Scientist: The target is a putative LAGLIDADG homing endonuclease from Ignatiaceae: MARAIPWEVYSVKTLVNSLILTDPLALAVWYLDDGTKRSDTESCRIATQSFSKEEHELLQNCFKQNFNISVQIEDWGRTKDGSISYSLAILSRGGNFKKFRDVIYDIVNAEVPSMLYKL

The starting design is a 65-residue minibinder: QPLSREEKRQAALAFVDSRIRGYREQGTGYKPALQRDFPDPAEREAVYQRLIALYEATARRLEAQ

Backbone model:
């Protein structure tokens, strides 16, 4: 009985408070899946355009509370209906990208070294 | 109203399962970035199998809690 409850749409609180955002392995795999390293800076982003602005604020709190990482919410252009989409950015300012890399580096290096370019 | 610990655990498992299903059902078409970053199909397939394995490991850790 690996997963006892049916599939349900997740709430913003679920993402912020889920055990997945407290676990470095889970953070690593999510970043490998949806993340992008900026080629010209010590910074990255995570593709979170499907989340609302309010959901981004809760994720921002999660990074701060769980990993002491301050992430930024960036405007990512307009959707088809004209609303603004957003993404999460982890910048070099405040050492935040270094903190993020330090959390997940060993996992990526051990498990998927071909994706180290994302760090 | 805050979610219980068990509700949070089940929601995290469902998120992980949706990602595993995406890779299994759509294969190399699931993530356009993987097609760009790994243009060699064999290398791309190996990478996505590793991502599936890591998601499965995450699910096992959540189930053990």
């Amino acid at each position: 009985m690996a997963r006892a409850i049916p599939w349900e749409v997740y709430s913003v609180k679920t993402l912020v408070n889920s055990l997945i955002l407290t676990d470095p392995l889970a953070l690593a795999v999510w970043y490998l899946d949806d993340g992008t390293k900026r080629s010209d800076t010590e910074s990255c982003r995570i593709a979170t355009q499907s989340f609302s602005k309010e959901e981004h604020e809760l994720l921002q709190n999660c990074f701060k509370q769980n990993f002491n990482i301050s992430v930024q919410i960036e405007d990512w252009g307009r959707t088809k209906d004209g609303s603004i989409s957003y993404s999460l950015a982890i910048l070099s300012r405040g050492g935040n990208f270094k903190k993020f890399r330090d959390v997940i580096y060993d996992i990526v290096n051990a498990e998927v070294p071909s994706m180290l370019y994302k760090l | 109203q805050p979610l219980s610990r068990e509700e949070k655990r089940q929601a995290a498992l469902a998120f992980v399962d949706s990602r595993i299903r995406g890779y299994r059902e759509q294969g190399t078409g699931y993530k356009p970035a993987l097609q760009r970053d790994f243009p060699d199909p064999a290398e791309r397939e190996a990478v996505y199998q590793r991502l599936i394995a890591l998601y499965e490991a995450t699910a096992r850790r959540l189930e053990a809690q």

Where does it sit?

Colleague: Against a mostly helical surface. Binder Leu51, Leu54 and Tyr55, on helix 3, cover target Val29 and Leu32, while binder Arg19 and Lys31 form salt bridges with target Asp33 and Asp34. Every structure and outcome here is computed, with no binding measured.

Scientist: Do F38Y and Y55S improve affinity over the starting design, our first template?

Colleague: No, predicted affinity drops sharply. The binder's loop residue Phe38 lies against target Ser114, Met115 and Tyr117, and binder Tyr55 hydrogen-bonds to target Asp33. Serine probably cannot reach as far, but the candidate has no reliable placement to confirm that.

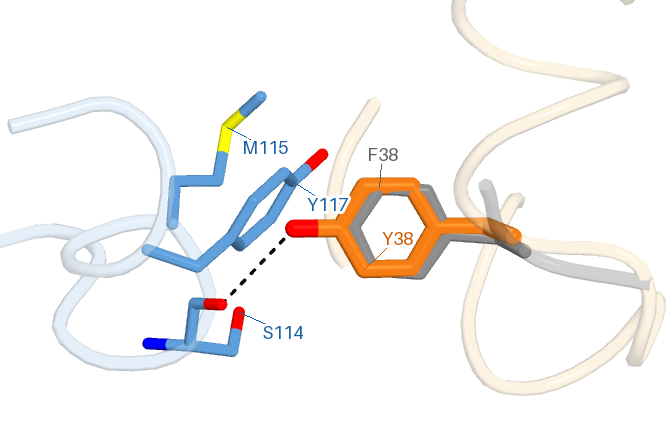
F38Y near target Ser114, Met115 and Tyr117, with the old side chain gray, the new one orange and target residues blue. Here and below, any dashes link polar atoms that lie close in one sampled model; the text counts only contacts that most of the models share.

Scientist: Do R21L and K31I help or hurt?

Colleague: They hurt badly in the prediction. Binder position 21 leaves target Trp7, and the pose shifts. Isoleucine at loop position 31 touches target Asp33 but cannot keep lysine's salt bridges, a likely cost on an acidic patch.

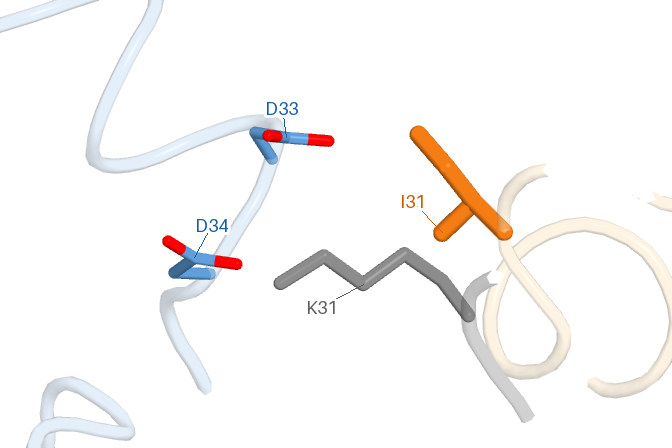
K31I beside target Asp33 and Asp34.

Scientist: Say what L3Y and R19Q do to the interaction.

Colleague: They loosen the modelled interaction. The binder shifts, its position 3 moving from target Thr14 to Leu15. On helix 1, neutral glutamine only grazes target Asp33, where arginine bridges both aspartates.

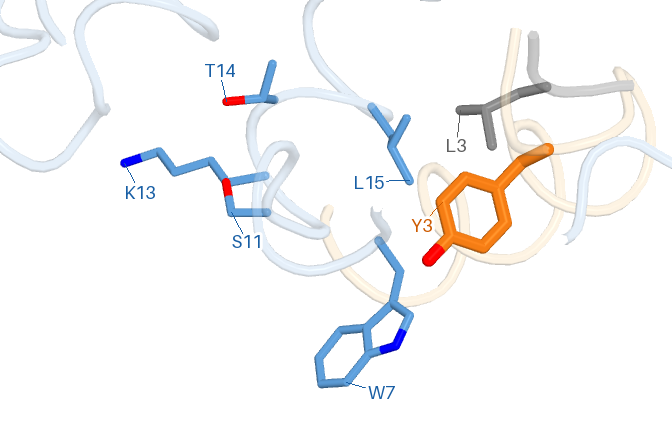
L3Y with target Thr14 and Leu15.

Scientist: Do K8Q and Q10E compromise binding?

Colleague: No, they are a predicted improvement, and this candidate becomes the template. Both sit on helix 1: binder Gln8 just brushes target Asn17, and binder Glu10 gives up target Ile5. The pose shifts, and binder Leu3 and Ala11 lose target Thr14. These contacts don't explain the gain.

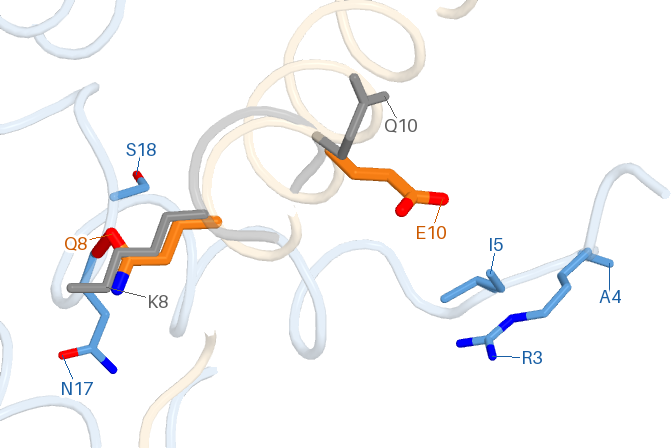
K8Q and Q10E with target Arg3, Ile5 and Asn17.

Scientist: If F38H and L54R were the only differences from the template, would binding remain the same?

Colleague: No, it is expected to decrease greatly, and no dependable pose emerges. Binder Leu54 rests on target Val29 and Glu111, so arginine may push charge into a partly hydrophobic spot. Histidine likewise offers target Met115 a more polar ring.

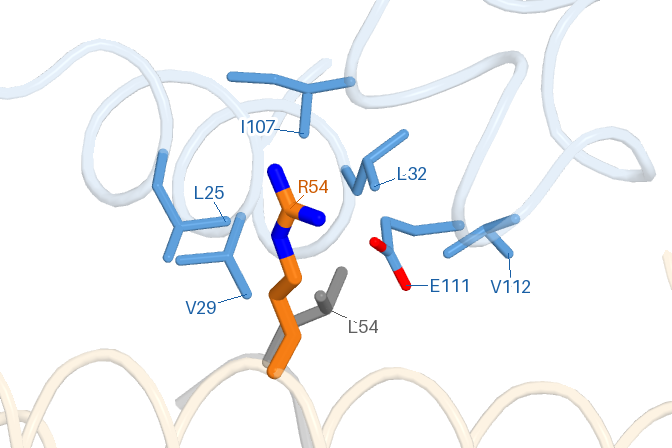
L54R laid onto the template's pose, near target Val29, Glu111 and Val112.

Scientist: Do A11F and R19E leave the target bound more firmly?

Colleague: No, far less firmly, as modelled. Binder Phe11 merely skims target Ile5, Val12, Leu15 and Val16, while the template's alanine has no stable contact. Binder Glu19 replaces salt bridges with probable repulsion from target Asp33, and binder Tyr23 loses its packing there.

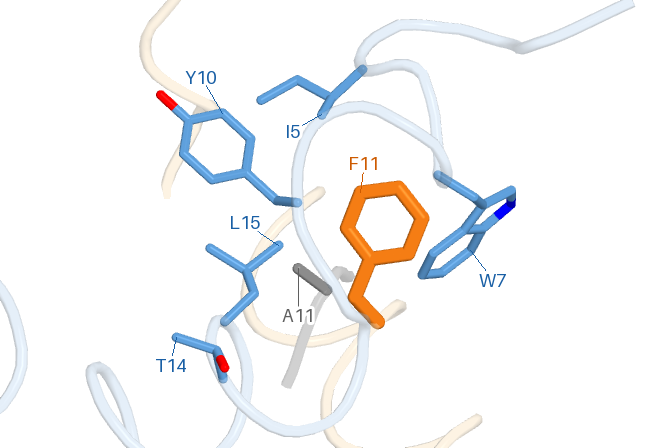
A11F among target Ile5, Tyr10, Thr14 and Leu15.

Scientist: Can you tell me whether A12V and L54A improve affinity?

Colleague: Predicted affinity falls steeply. As the pose shifts, binder position 12 moves from target Ile20 to Ser18 and Leu19. Alanine at 54 hardly reaches target Val29 and Glu111, probably leaving a gap, and binder Arg50 loses its salt bridge to that glutamate.

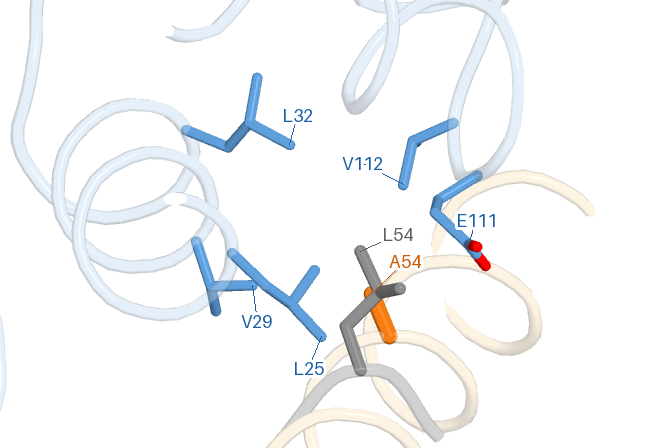
L54A facing target Leu25, Val29, Glu111 and Val112.

Scientist: Do Y48R and A57R help or hurt?

Colleague: They help predicted binding, and both join the template. On helix 3, binder Ala57 scarcely reaches target Leu25, whereas arginine lies against it and forms a salt bridge with target Glu111. A long stem with a charged tip plausibly suits that pair. Binder Ala11 also regains target Thr14. Binder position 48 makes no lasting contact either way, though its contribution cannot be excluded.

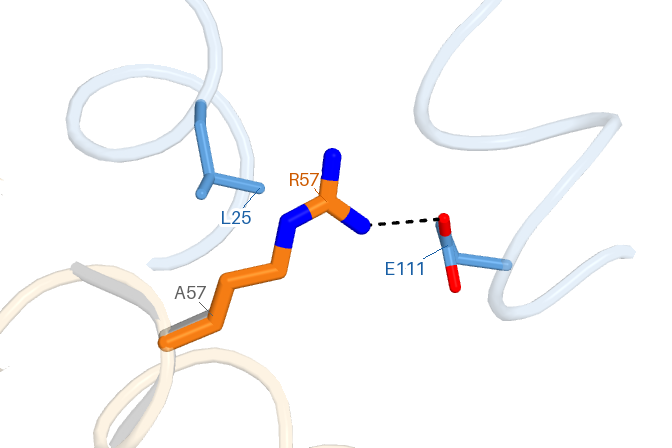
A57R with target Leu25 and Glu111.

Scientist: What do E7F and A11F do to the interaction?

Colleague: They are predicted to loosen it. Binder position 7 loses its light touch on target Tyr10 and Thr14, and binder position 11 trades that pair for target Val12 and Val16. The pose shifts, perhaps to accommodate the rings on helix 1.

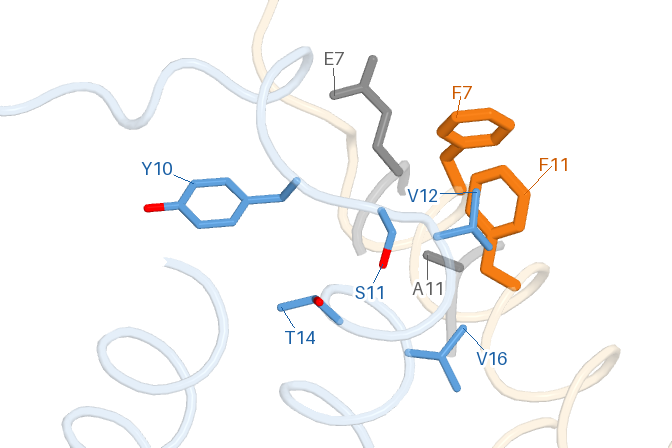
A11F and E7F near target Tyr10, Val12, Thr14 and Val16.

Scientist: Do A11S and T58K compromise binding?

Colleague: Yes, computed binding weakens. Binder Lys58 keeps threonine's contact with target Ala26, adding target Ile20 and a salt bridge to target Asp23. But binder Ser11 loses target Tyr10 and only brushes Thr14. An extra salt bridge doesn't guarantee a net gain.

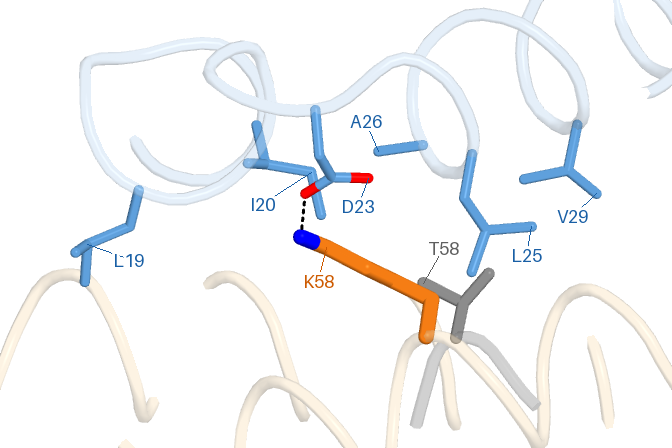
T58K near target Ile20, Asp23 and Ala26.

Scientist: With only A11V and Y55R changed, would binding stay the same?

Colleague: No, the prediction is a large decrease. Binder position 11 moves from target Tyr10 and Thr14 to Trp7. Binder Arg55 still touches target Val29, hydrogen-bonds to its backbone and pairs with target Asp33, but binder Lys31 loses its own bridge to that aspartate. The two positive charges may compete.

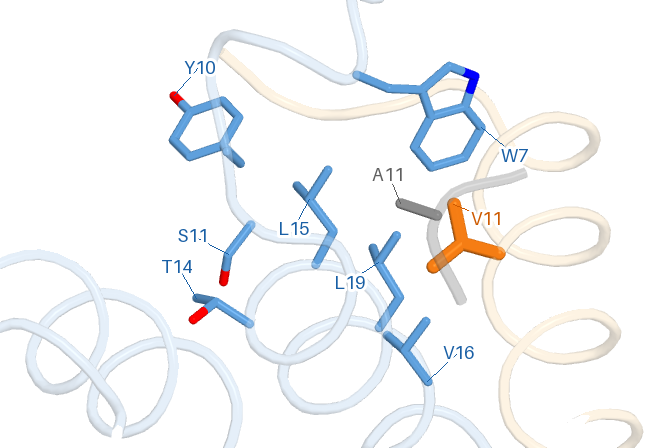
A11V with target Trp7, Tyr10 and Thr14.

Scientist: I'm curious whether A11D and L54Y hold the target more firmly.

Colleague: Much less firmly, by prediction, and the binder's placement is uncertain. Aspartate brings charge to where alanine meets target Tyr10 and Thr14, and tyrosine may be too bulky for leucine's place against target Val29, Glu111 and Val112.

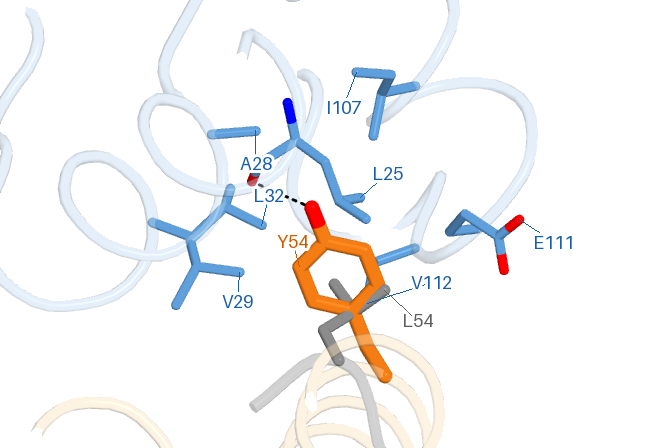
L54Y with target Val29, Glu111 and Val112.

Scientist: Do D37N and L51V improve affinity?

Colleague: No, expected affinity drops. On helix 2, binder Asn37 preserves aspartate's hydrogen bond and packing with target Tyr117. Binder Val51 loses target Leu32 and only skims Val29 and Met115. Shorter reach is a plausible cause, though the lost charge could also matter.

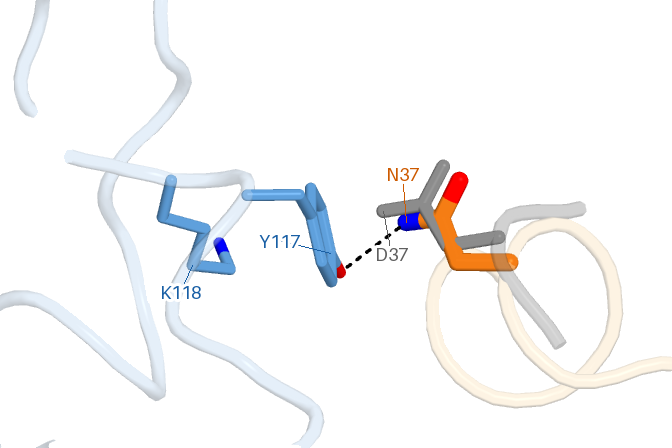
D37N beside target Tyr117 and Lys118.

Scientist: Do R5E and K31F help or hurt?

Colleague: They hurt predicted binding. Binder position 5 loses a faint contact with target Leu19, and binder Ala11 leaves target Thr14. Phenylalanine at 31 forfeits the bridges to target Asp33 and Asp34 without finding another partner, again suggesting that this loop needs its charge.

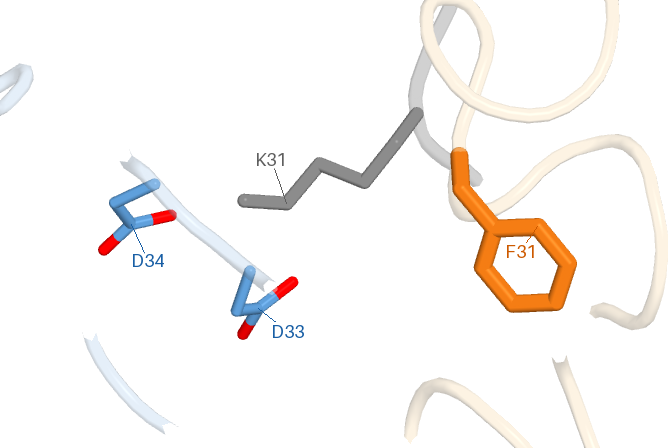
K31F with target Asp33 and Asp34.

Scientist: Say what F38Y and L51F do to the interaction.

Colleague: They greatly loosen it, as modelled. Binder Tyr38 gains a hydrogen bond to target Ser114 but leaves target Tyr117, against which binder Asp37 also stops packing. Binder Phe51 keeps target Leu32 and reaches target Met115, which binder Val47 loses. The larger side chains may crowd their neighbours.

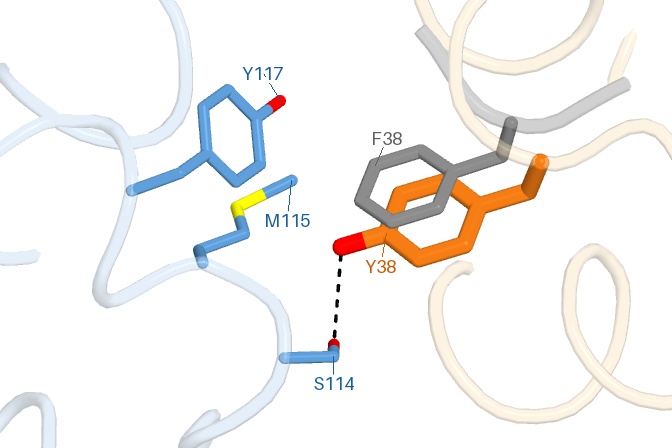
F38Y with target Ser114, Met115 and Tyr117.

Scientist: Do L54W and R57H compromise binding?

Colleague: Yes, severely in the prediction, with no trustworthy pose to inspect. Tryptophan may overfill leucine's space by target Val29 and Val112, while histidine, shorter than arginine and mostly neutral, is unlikely to keep the bridge to target Glu111.

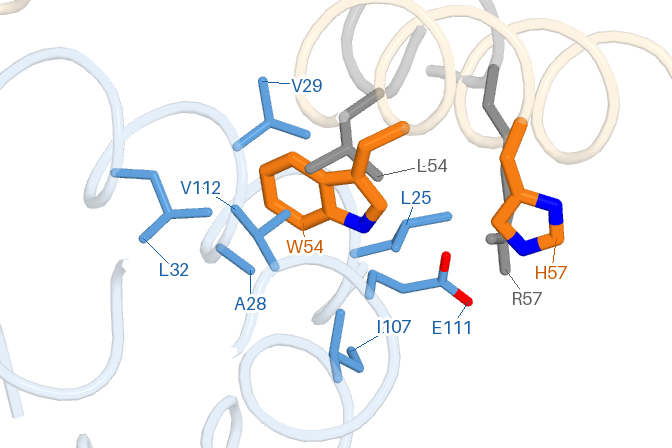
L54W and R57H near target Leu25, Val29, Glu111 and Val112.

Scientist: If only Q8R and A11L differed, would binding remain the same?

Colleague: No, it is predicted to decrease. Binder Arg8 retains target Asn17, and binder Leu11 retains target Tyr10 and Thr14, adding a backbone hydrogen bond to the latter. The contacts leave this loss unexplained.

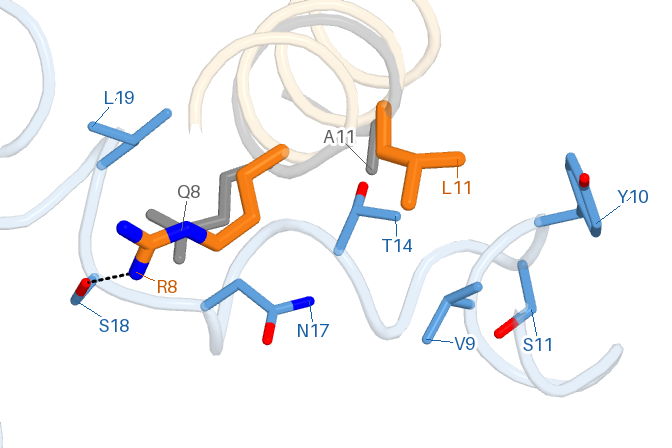
A11L and Q8R with target Tyr10, Thr14 and Asn17.

Scientist: Do L54V and R57I leave the target bound more firmly?

Colleague: No, less firmly, as computed. Binder Val54 keeps target Val29 and Glu111 but trades Val112 for Leu25. Binder Ile57 still touches target Leu25 but has no charge to offer Glu111. The pose shifts, taking binder Ala11 off target Tyr10 and Thr14 and breaking binder Lys31's bridge to target Asp33.

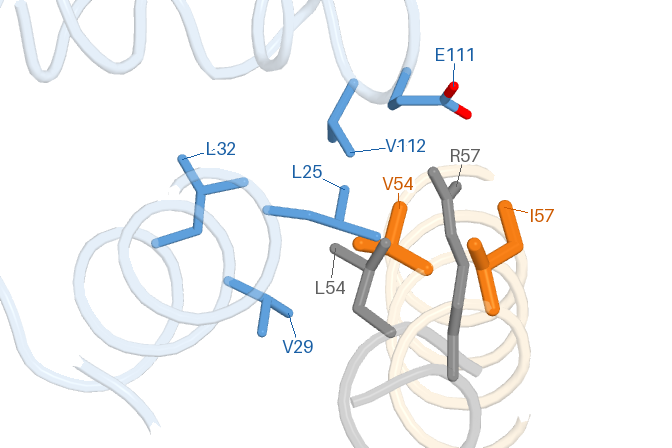
L54V and R57I near target Leu25, Val29 and Glu111.

Scientist: Which design is best overall?

Colleague: The one carrying K8Q, Q10E, Y48R and A57R, predicted to bind far better than the start: QPLSREEQREAALAFVDSRIRGYREQGTGYKPALQRDFPDPAEREAVRQRLIALYERTARRLEAQ

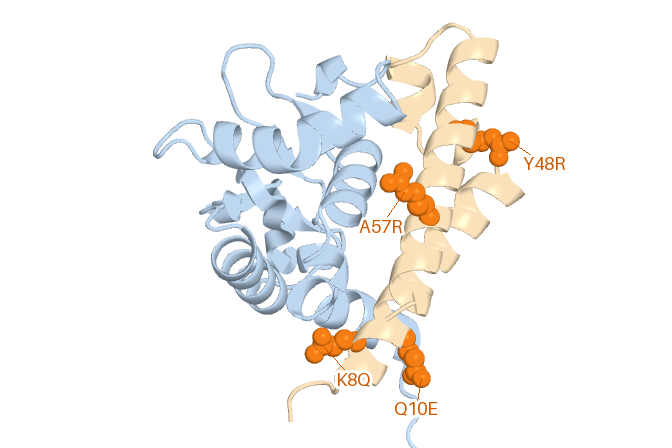
The whole final complex, with the target pale blue, the binder pale orange and the mutated side chains as orange spheres.

Scientist: So what does this target want from a binder?

Colleague: The mutations come in pairs, so individual roles are inferences. The predictions favor positive side chains facing its acids: binder Arg19 and Lys31 at target Asp33 and Asp34, and binder Arg57 at target Glu111. They also favor closely fitted packing, with binder Leu51 and Leu54 over target Leu32, Val29 and Val112, binder Phe38 against target Met115 and Tyr117, and binder Tyr55 covering target Val29 while hydrogen-bonding to Asp33.

On helix 1, they favor a small alanine at binder position 11, by target Tyr10 and Thr14. They disfavor removing the charges at binder positions 19, 31 and 57, resizing the two leucines, or making binder position 38 more polar, even when a new contact appears.